# Sequence changes in a minibinder against a PqqD family protein

The target was a PqqD family protein from Novosphingobium sp. TH158.

Target sequence: MAMTEHTRISRRETVVSADVSDDAILLDIDSGYFFQLNRTAARIWRLLETPQTLGELTHSLRSSFPADGDAIPADLHVFVADLVDRGIVVAAAG

Starting binder sequence: SYEDEDDSRFNYKINDNGEGFGNRAFRLAKKAVKAILKLIEEESEEIEEEIEEIIKELEEEVDEETFEALMELLKKAYKKKKQ

Modelled complex:
């Protein structure tokens, strides 16, 4: 699926999480796999407490990481694709 | 935590092999999840005792903050699967 700024990203319902300081630990209760997210990844995960479009995520991240603004769309695309491949999130057409 | 990262930079990481906890803690956490899933399928005093022992060992293997997070995850897993 080609992702656009209108693609909606949501947490997969089988994944639960807990914070460790600014990081996070995720558990997929179907597979039993754990995932550890560093501070930046955990911030994105926390934004996804409610479904977000890639455009909305990009906007939020640009205000948090002003020095990286031009790179964020591409880097976020790679990150979200990784989350989809791991079964952590679901991407739906907007 | 991982490396010291500049908070002003966008630099995500995901690990799925337990590097953040250490090998024994990772194995104990996975063992606890497996036992909880078995408990949901068939309630058993033996499985409850197994979970209690795993949790006791896990508490000694990780710092308090990580232990609390793992306990929160196990509780969430139990609630979600039990439905």
């Amino acid at each position: 699926m080609a992702m656009t700024e209108h693609t909606r990203i949501s947490r997969r319902e089988t994944v639960v999480s807990a914070d460790v300081s600014d990081d996070a630990i995720l558990l997929d209760i179907d597979s039993g796999y754990f995932f550890q997210l560093n501070r930046t990844a955990a911030r994105i995960w926390r934004l996804l407490e409610t479904p977000q479009t890639l455009g909305e995520l990009t906007h939020s991240l640009r205000s948090s990481f002003p020095a990286d603004g031009d790179a964020i769309p591409a880097d976020l695309h790679v990150f979200v694709a990784d989350l989809v491949d791991r079964g952590i999130v679901v991407a739906a057409a907007g | 935590s991982y490396e010291d990262e500049d908070d002003s930079r966008f630099n995500y990481k995901i690990n799925d092999n337990g590097e953040g906890f250490g090998n024994r803690a990772f194995r104990l956490a996975k063992k606890a999840v497996k036992a909880i899933l078995k408990l949901i399928e068939e309630e058993s005093e033996e499985i409850e005792e197994e979970i209690e022992e795993i949790i006791k060992e896990l508490e000694e293997e990780v710092d308090e903050e990580t232990f609390e997070a793992l306990m929160e995850l196990l509780k969430k897993a139990y609630k979600k699967k039990k439905q």

Every structure and outcome described here was computed, and binding was never tested experimentally.

Design 1. I14V+E65S+E72S shortened three binder side chains. Strand residue I14 had contacted target F35, L37, F79, L83 and R86, while in helix 3, E65 had met target V20 and S21, and E72 target A18. The design ranked about level with the starting sequence, which remained the parent. In a shifted pose, V14 lay against target Y33 and F35, and both serines made only marginal contact. New hydrogen bonds from binder R9 may have offset the losses.

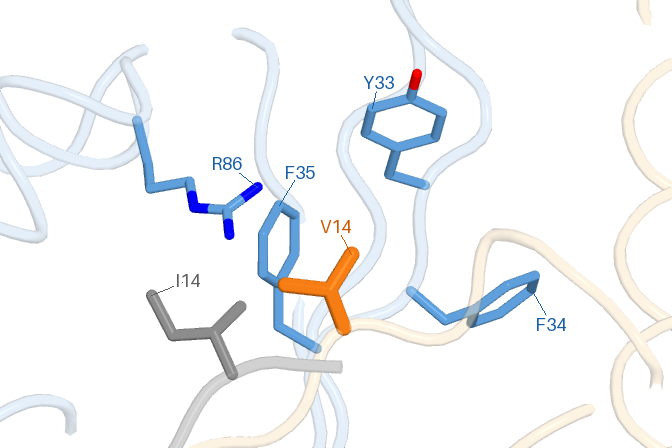
I14V near target Y33, F34, F35 and R86, with the old side chain in gray, the new one in orange and target residues in blue. Each close-up shows one of several predicted models, with close polar atoms joined by dashes; the text goes by what most predictions agree on, which may be fewer bonds.

Design 2. In N11Y+K13I+K76H, loop residue N11 and strand residue K13 had both hydrogen-bonded to target N38, and K76 in helix 3 had contacted target V16 and the S17 backbone. This design ranked worse than the parent sequence. Y11 now met target F79, I13 met target F35 and R86, and H76 kept only target V16. The added hydrophobic contacts apparently did not make up for the lost hydrogen bonds.

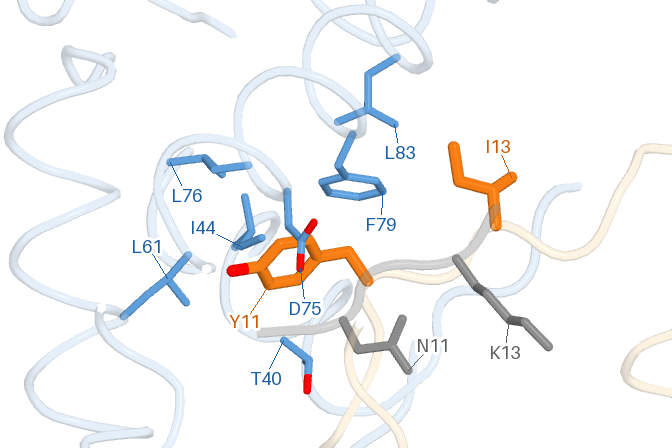
K13I and N11Y with target T40, I44, L61, D75, L76, F79 and L83.

Design 3. G18Y+F21G+L73K altered a loop glycine that grazed target Q36, a helix 1 phenylalanine on target I25 and Q36, and a helix 3 leucine lying across target V16, S17, A18, I25, L27 and F34. It ranked far worse. No reliable binding pose was predicted. Placing a charge in the largely hydrophobic site of L73 was a plausible cause, although the other changes could have contributed.

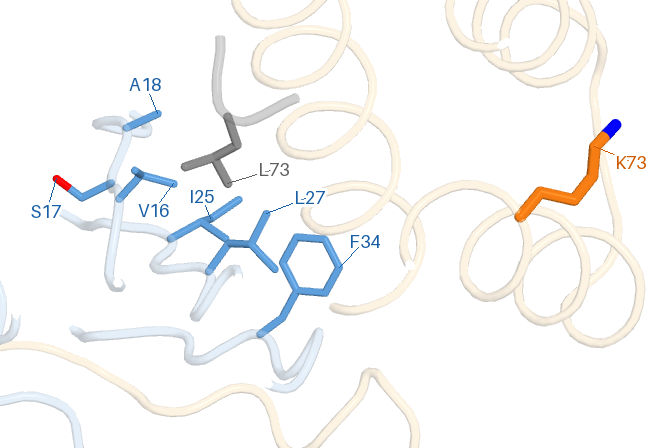
L73K laid onto the earlier pose, with target V16, A18, I25, L27 and F34.

Design 4. K13R+T66V+L73Q replaced the strand lysine paired with target N38, a helix 3 threonine at the edge of target V20 and I25, and the same well-packed leucine. The result was a far worse ranking, with no dependable model of the complex. Glutamine is uncharged, so polarity alone may be unsuitable at position 73.

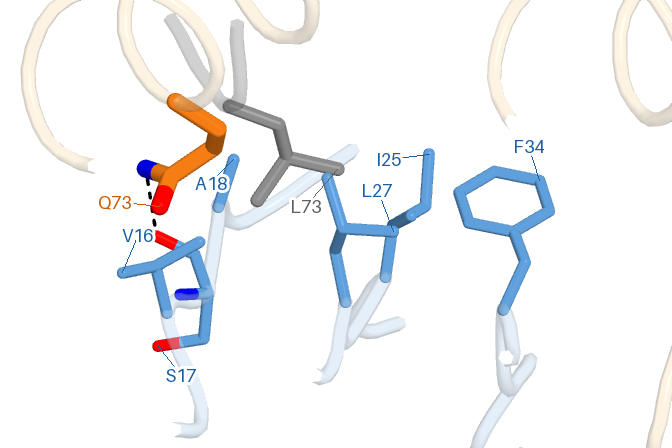
L73Q with target V16, S17, A18, I25, L27 and F34.

Design 5. I14W+N15E+E72A changed the isoleucine near target F35 and F79, a loop asparagine paired with the target Q36 backbone, and the glutamate on target A18. The ranking was essentially unchanged, and the parent sequence was retained. W14 contacted target Y33, F35 and R86, while E15 and A72 hardly reached the target. As in design 1, binder R9 gained hydrogen bonds, suggesting that this segment could rearrange around side chains of different sizes.

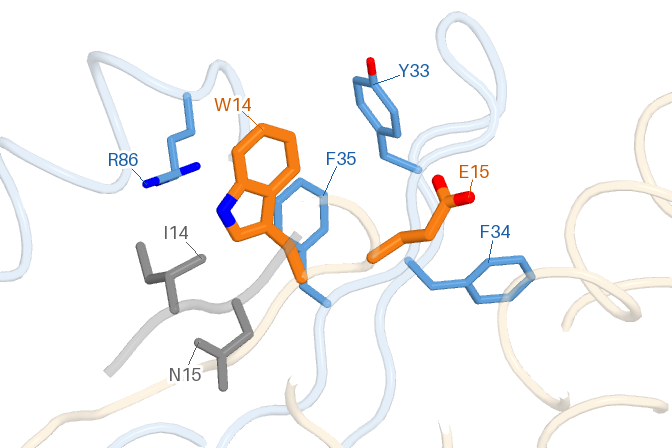
I14W and N15E with target Y33, F34, F35 and R86.

Design 6. Y2F+L73K+K76H combined a change at Y2, which had no persistent target contact, with changes at the two helix 3 residues lying over target V16 and S17. It ranked far worse than the parent sequence, and its placement on the target was uncertain. L73K was again the likeliest cause, since K76H had been compatible with a defined pose in design 2.

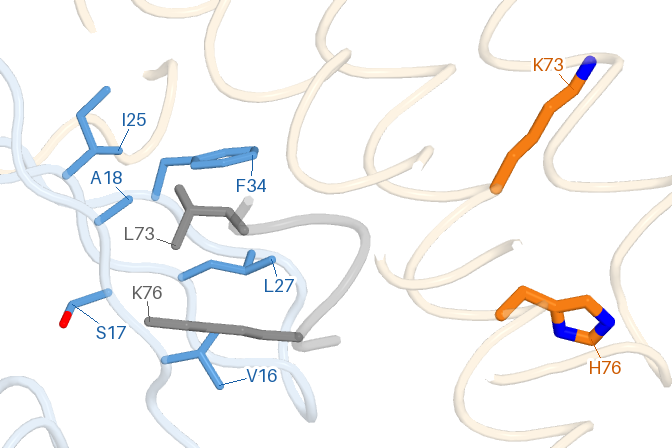
L73K and K76H laid onto the earlier pose, with target V16, S17, A18, I25, L27 and F34.

Design 7. In F10L+F21L+E65Q, loop residue F10 had occupied a site formed by target T40, I44, L61, F65, D68, I72 and D75. F21 had touched target I25 and Q36, and E65 target V20 and S21. The design ranked neither better nor worse and was not adopted. L10 retained target T40, F65 and I72, L21 stayed on target Q36, and Q65 made little contact. Smaller hydrophobic residues thus seemed adequate at positions 10 and 21.

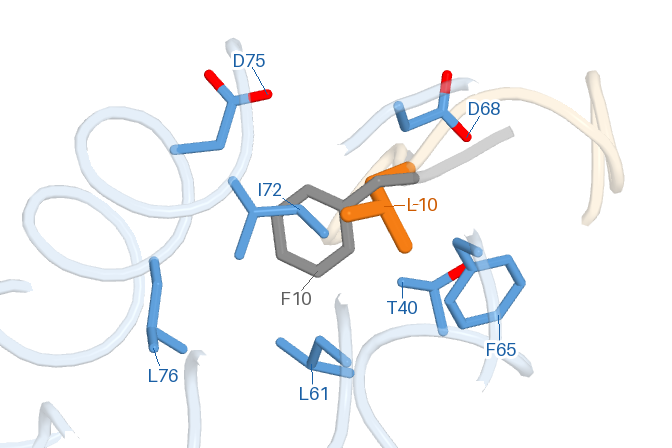
F10L with target T40, L61, F65, D68, I72, D75 and L76.

Design 8. D16F+G20Y+A29I replaced a loop aspartate that touched target F35 and formed a salt bridge with target R86, a loop glycine hydrogen-bonded to target Q36, and a helix 1 alanine on target F34. Its rank was comparable, so the parent sequence stood. F16 met target Y33 and F35, Y20 met target Q36, and I29 remained on target F34. New packing and hydrogen bonds from binder N15 and N17 may have balanced the lost salt bridge.

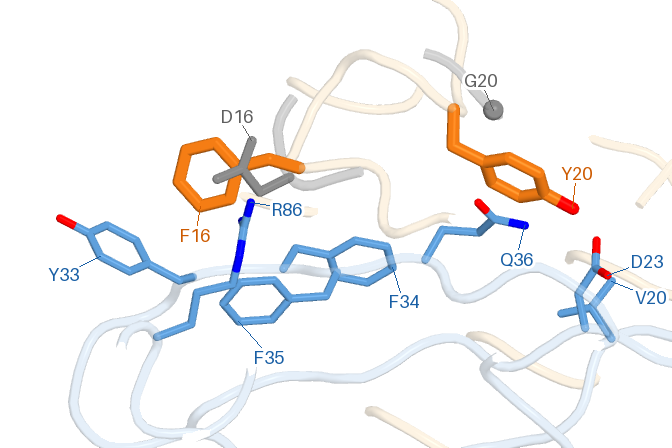
D16F and G20Y with target Y33, F34, F35, Q36 and R86.

Design 9. In N11S+Y12L+K30R, N11 had hydrogen-bonded to target N38, strand residue Y12 had rested on target A41 and F79, and K30 in helix 1 on target F34. This design ranked better and became the parent sequence. S11 kept the hydrogen bond, and L12 extended its contacts to target T40 and I44. R30 added target Y33 and a hydrogen bond to the target G32 backbone. A closer fit of leucine and the hydrogen-bonding reach of arginine could both have helped.

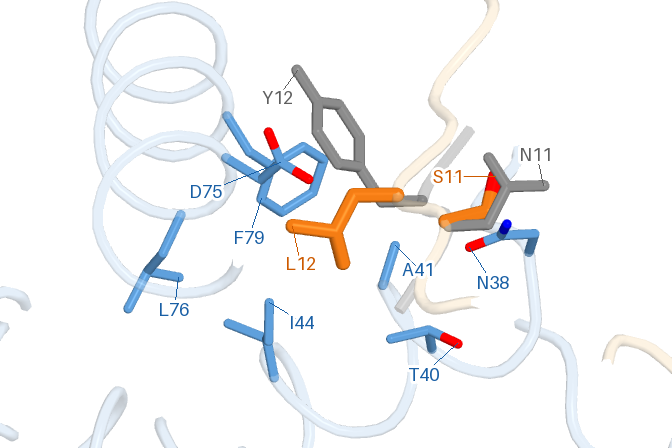
Y12L and N11S with target N38, T40, A41, I44, D75, L76 and F79.

Design 10. K13R+G22L+K80I changed the lysine paired with target N38, a helix 1 glycine without stable target contact, and a helix 3 lysine that met target I29 and the E13 backbone. The ranking was better again, and all three changes were carried forward. R13 preserved the pairing, L22 brushed target Q36, and I80 lay on target I29. Leucine may have stabilized the helix and isoleucine may have suited its hydrophobic partner, but neither was tested alone.

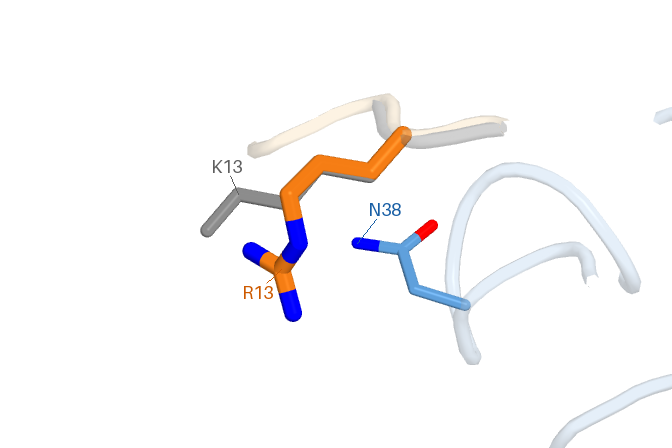
K13R beside target N38.

Design 11. Y2M+A29I+L70F involved the noncontacting Y2, A29 on target F34, and L70 in helix 3, which touched target I25 and F34. It ranked far worse than the parent sequence. The pose moved, F70 kept only target I25, and binder I29 stayed on target F34. Because A29I had been tolerated in design 8, a poor fit at position 70 was the more likely explanation, perhaps compounded by crowding between the enlarged residues.

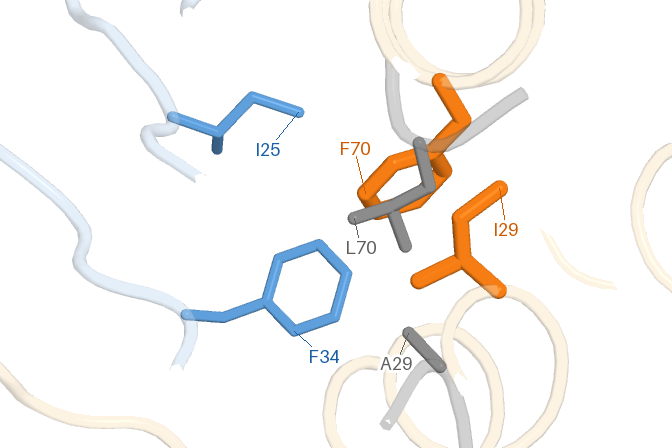
L70F and A29I with target I25 and F34.

Design 12. A29I+R30E+L70H changed the same alanine and leucine on target F34, together with the arginine against target G32 and Y33. A far worse ranking followed. In a displaced pose, E30 had no lasting target contact and H70 touched only target I25. The shorter, acidic glutamate apparently could not stand in for arginine, and histidine may have fitted the leucine site poorly.

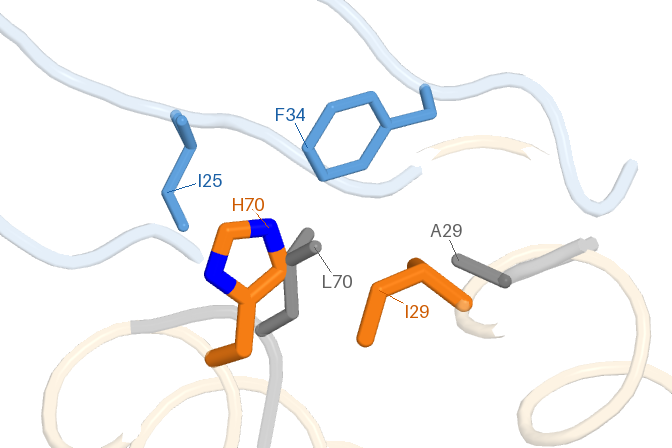
L70H and A29I with target I25 and F34.

Design 13. R30A+L70D+K76F removed the arginine at target G32 and Y33, the leucine on target I25 and F34, and the lysine at target V16 and S17. This design ranked far worse and yielded no trustworthy pose. Aspartate beside hydrophobic residues was probably costly, as was the loss of two long polar side chains, but their effects could not be separated.

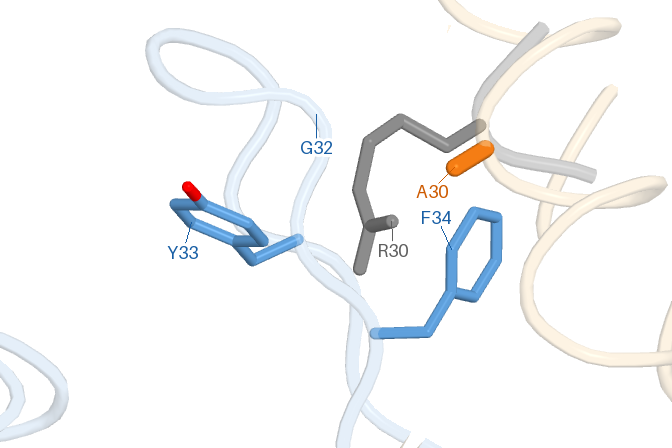
R30A laid onto the earlier pose, with target G32, Y33 and F34.

Design 14. In N15L+D16G+L58I, N15 had paired with the target Q36 backbone, D16 had contacted target F35 and R86, and L58 in helix 2 had no steady contact. The design ranked better and replaced the parent sequence. The binder strand slid by two residues, pairing S11, R13 and L15 with target N38, Q36 and F34, respectively. L15 also packed against target F34, F35 and Q36, and binder R9 gained a salt bridge to target D75. G16 and I58 made no lasting target contact, although glycine's flexibility may have eased the rearrangement.

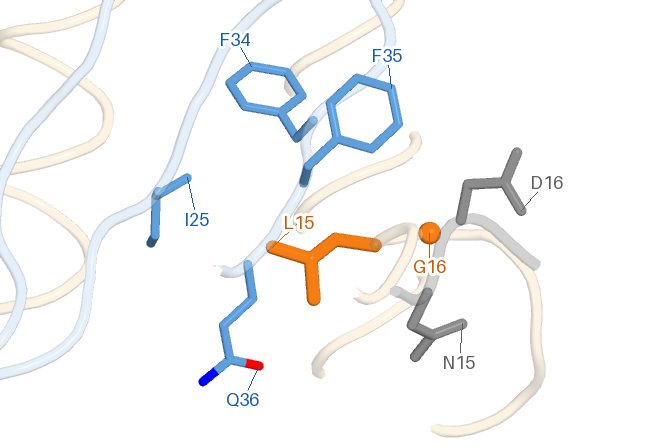
N15L and D16G with target I25, F34, F35 and Q36.

Design 15. R13K+L15N+A77L restored the original residues at the positions paired with target Q36 and F34, and enlarged a helix 3 alanine on target I29. It ranked about the same, leaving the parent sequence in place. The earlier pairing returned, with K13 opposite target N38 and N15 opposite target Q36, while L77 remained on target I29. Either strand alignment therefore seemed workable, and the gain in design 14 could not be assigned to L15 alone.

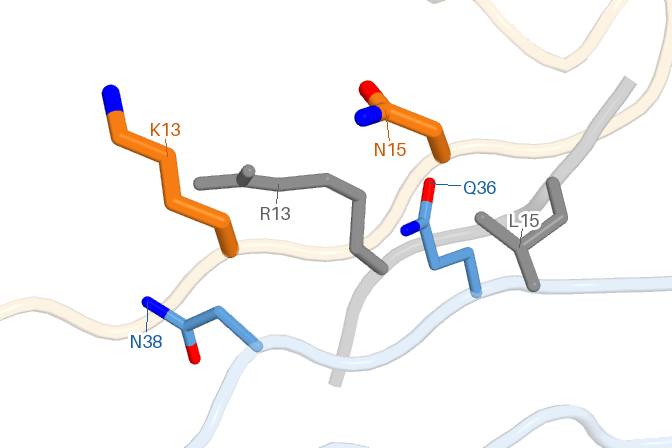
L15N and R13K with target Q36 and N38.

Design 16. In R9T+A29D+K76G, loop residue R9 had formed salt bridges with target D68 and D75 and backbone hydrogen bonds with target N38 and T40. A29 had touched target F34, and K76 target V16 and S17. The design ranked far worse, and no pose could be assigned with confidence. Lost charge pairing, an acid beside an aromatic ring and a helix-weakening glycine were all possible causes.

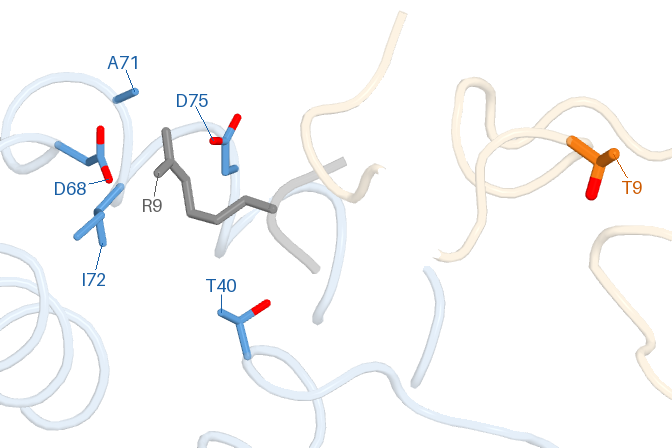
R9T laid onto the earlier pose, with target T40, D68, A71, I72 and D75.

Design 17. R30Y+E72V+A77E replaced the arginine that contacted target G32, Y33 and the S31 backbone, the glutamate on target A18, and the alanine on target I29. Relative to the parent sequence, it ranked far worse. Y30 only skimmed target G32 and F34, whereas V72 and E77 kept their partners. The lost arginine contacts probably mattered, and a charge against target I29 may have added to the cost.

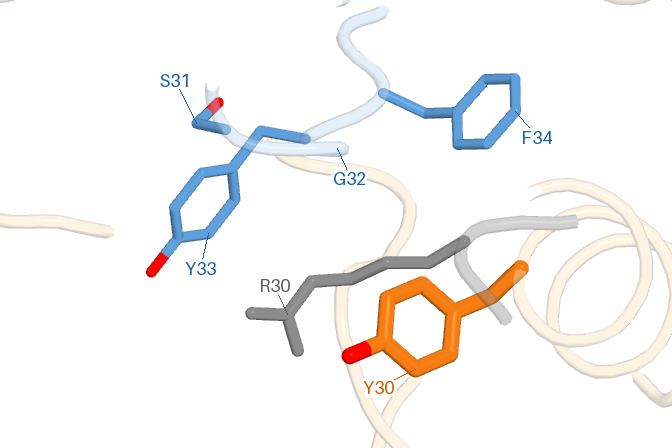
R30Y with target S31, G32, Y33 and F34.

Design 18. In F10P+R30H+L70K, F10 had lain among target T40, A41, I44, L61, D75, L76 and F79, R30 along target S31 to Y33, and L70 on target F34. The combination ranked far worse. P10 lost target L61, D75 and L76, H30 made no stable contact, and K70 brought a charged side chain against target F34. Binder F26 also left target I25 and F34, so both ends of the interface were probably compromised.

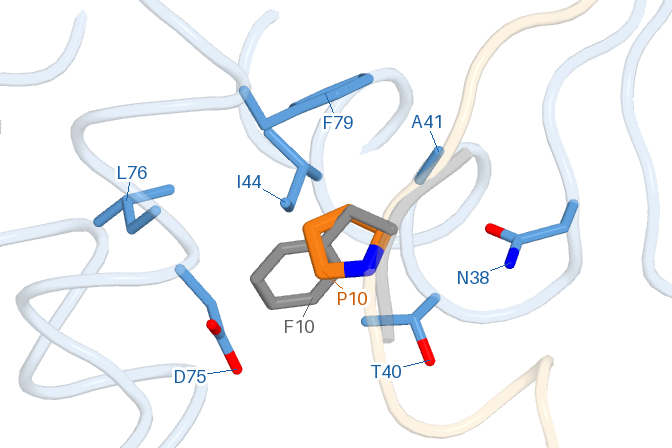
F10P with target N38, T40, A41, I44, D75, L76 and F79.

Design 19. S11A+F26L+A77L changed the serine hydrogen-bonded to target N38, a helix 1 phenylalanine on target I25 and F34, and the alanine on target I29. It ranked worse and was not carried forward. A11 kept the backbone pairing but lost the side-chain hydrogen bond, L26 no longer held the target, and L77 stayed on target I29. As A77L had been tolerated in design 15, the other two changes were the likelier causes.

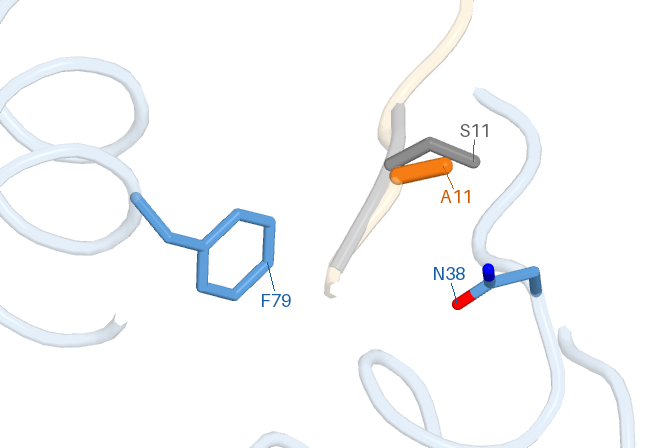
S11A with target N38 and F79.

Design 14 was the best overall, combining N11S+Y12L+K30R, K13R+G22L+K80I and N15L+D16G+L58I. It ranked far better than the starting sequence, and its interface was predicted with confidence.

Final binder sequence: SYEDEDDSRFSLRILGNGEGFLNRAFRLARKAVKAILKLIEEESEEIEEEIEEIIKEIEEEVDEETFEALMELLKKAYKIKKQ

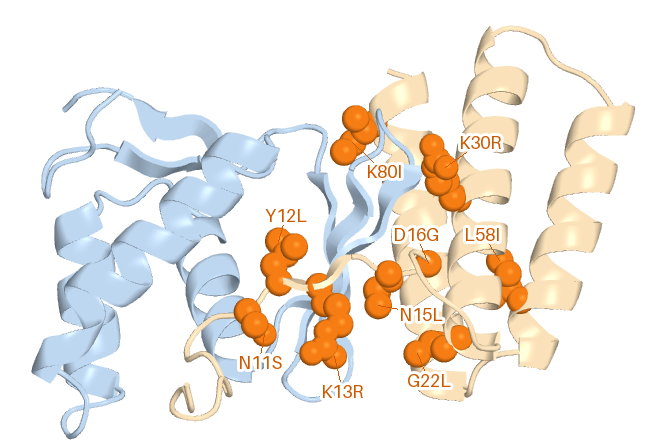
The final complex, with the target in pale blue, the binder in pale orange and side chains differing from the start as orange spheres.

The predictions favored a binder that paired its backbone with target F34 to N38 and packed side chains at both ends of this strand. At one end, binder position 10 suited phenylalanine or leucine in the site around target T40, I44 and L61, with R9 placed against target D68 and D75. Along the strand, the best design used serine at position 11 to hydrogen-bond with target N38, and leucines at 12 and 15 to cover target F35 and its neighbors.

At the other end, the models favored binder L73, L70 and F26 on the hydrophobic surface around target I25, L27 and F34, with R30 reaching target S31 to Y33. Lysine at binder position 76 suited the target S17 backbone, and nonpolar residues at 77 and 80 suited target I29. Binder positions 14, 16, 65 and 72 appeared more tolerant.

The predictions argued against polar or charged residues at binder positions 70 and 73, aromatic residues at 70 and replacement of R30, and less clearly against acids at 29 or 77 and proline at 10. Because every design carried several changes, these preferences remain inferences from combined effects.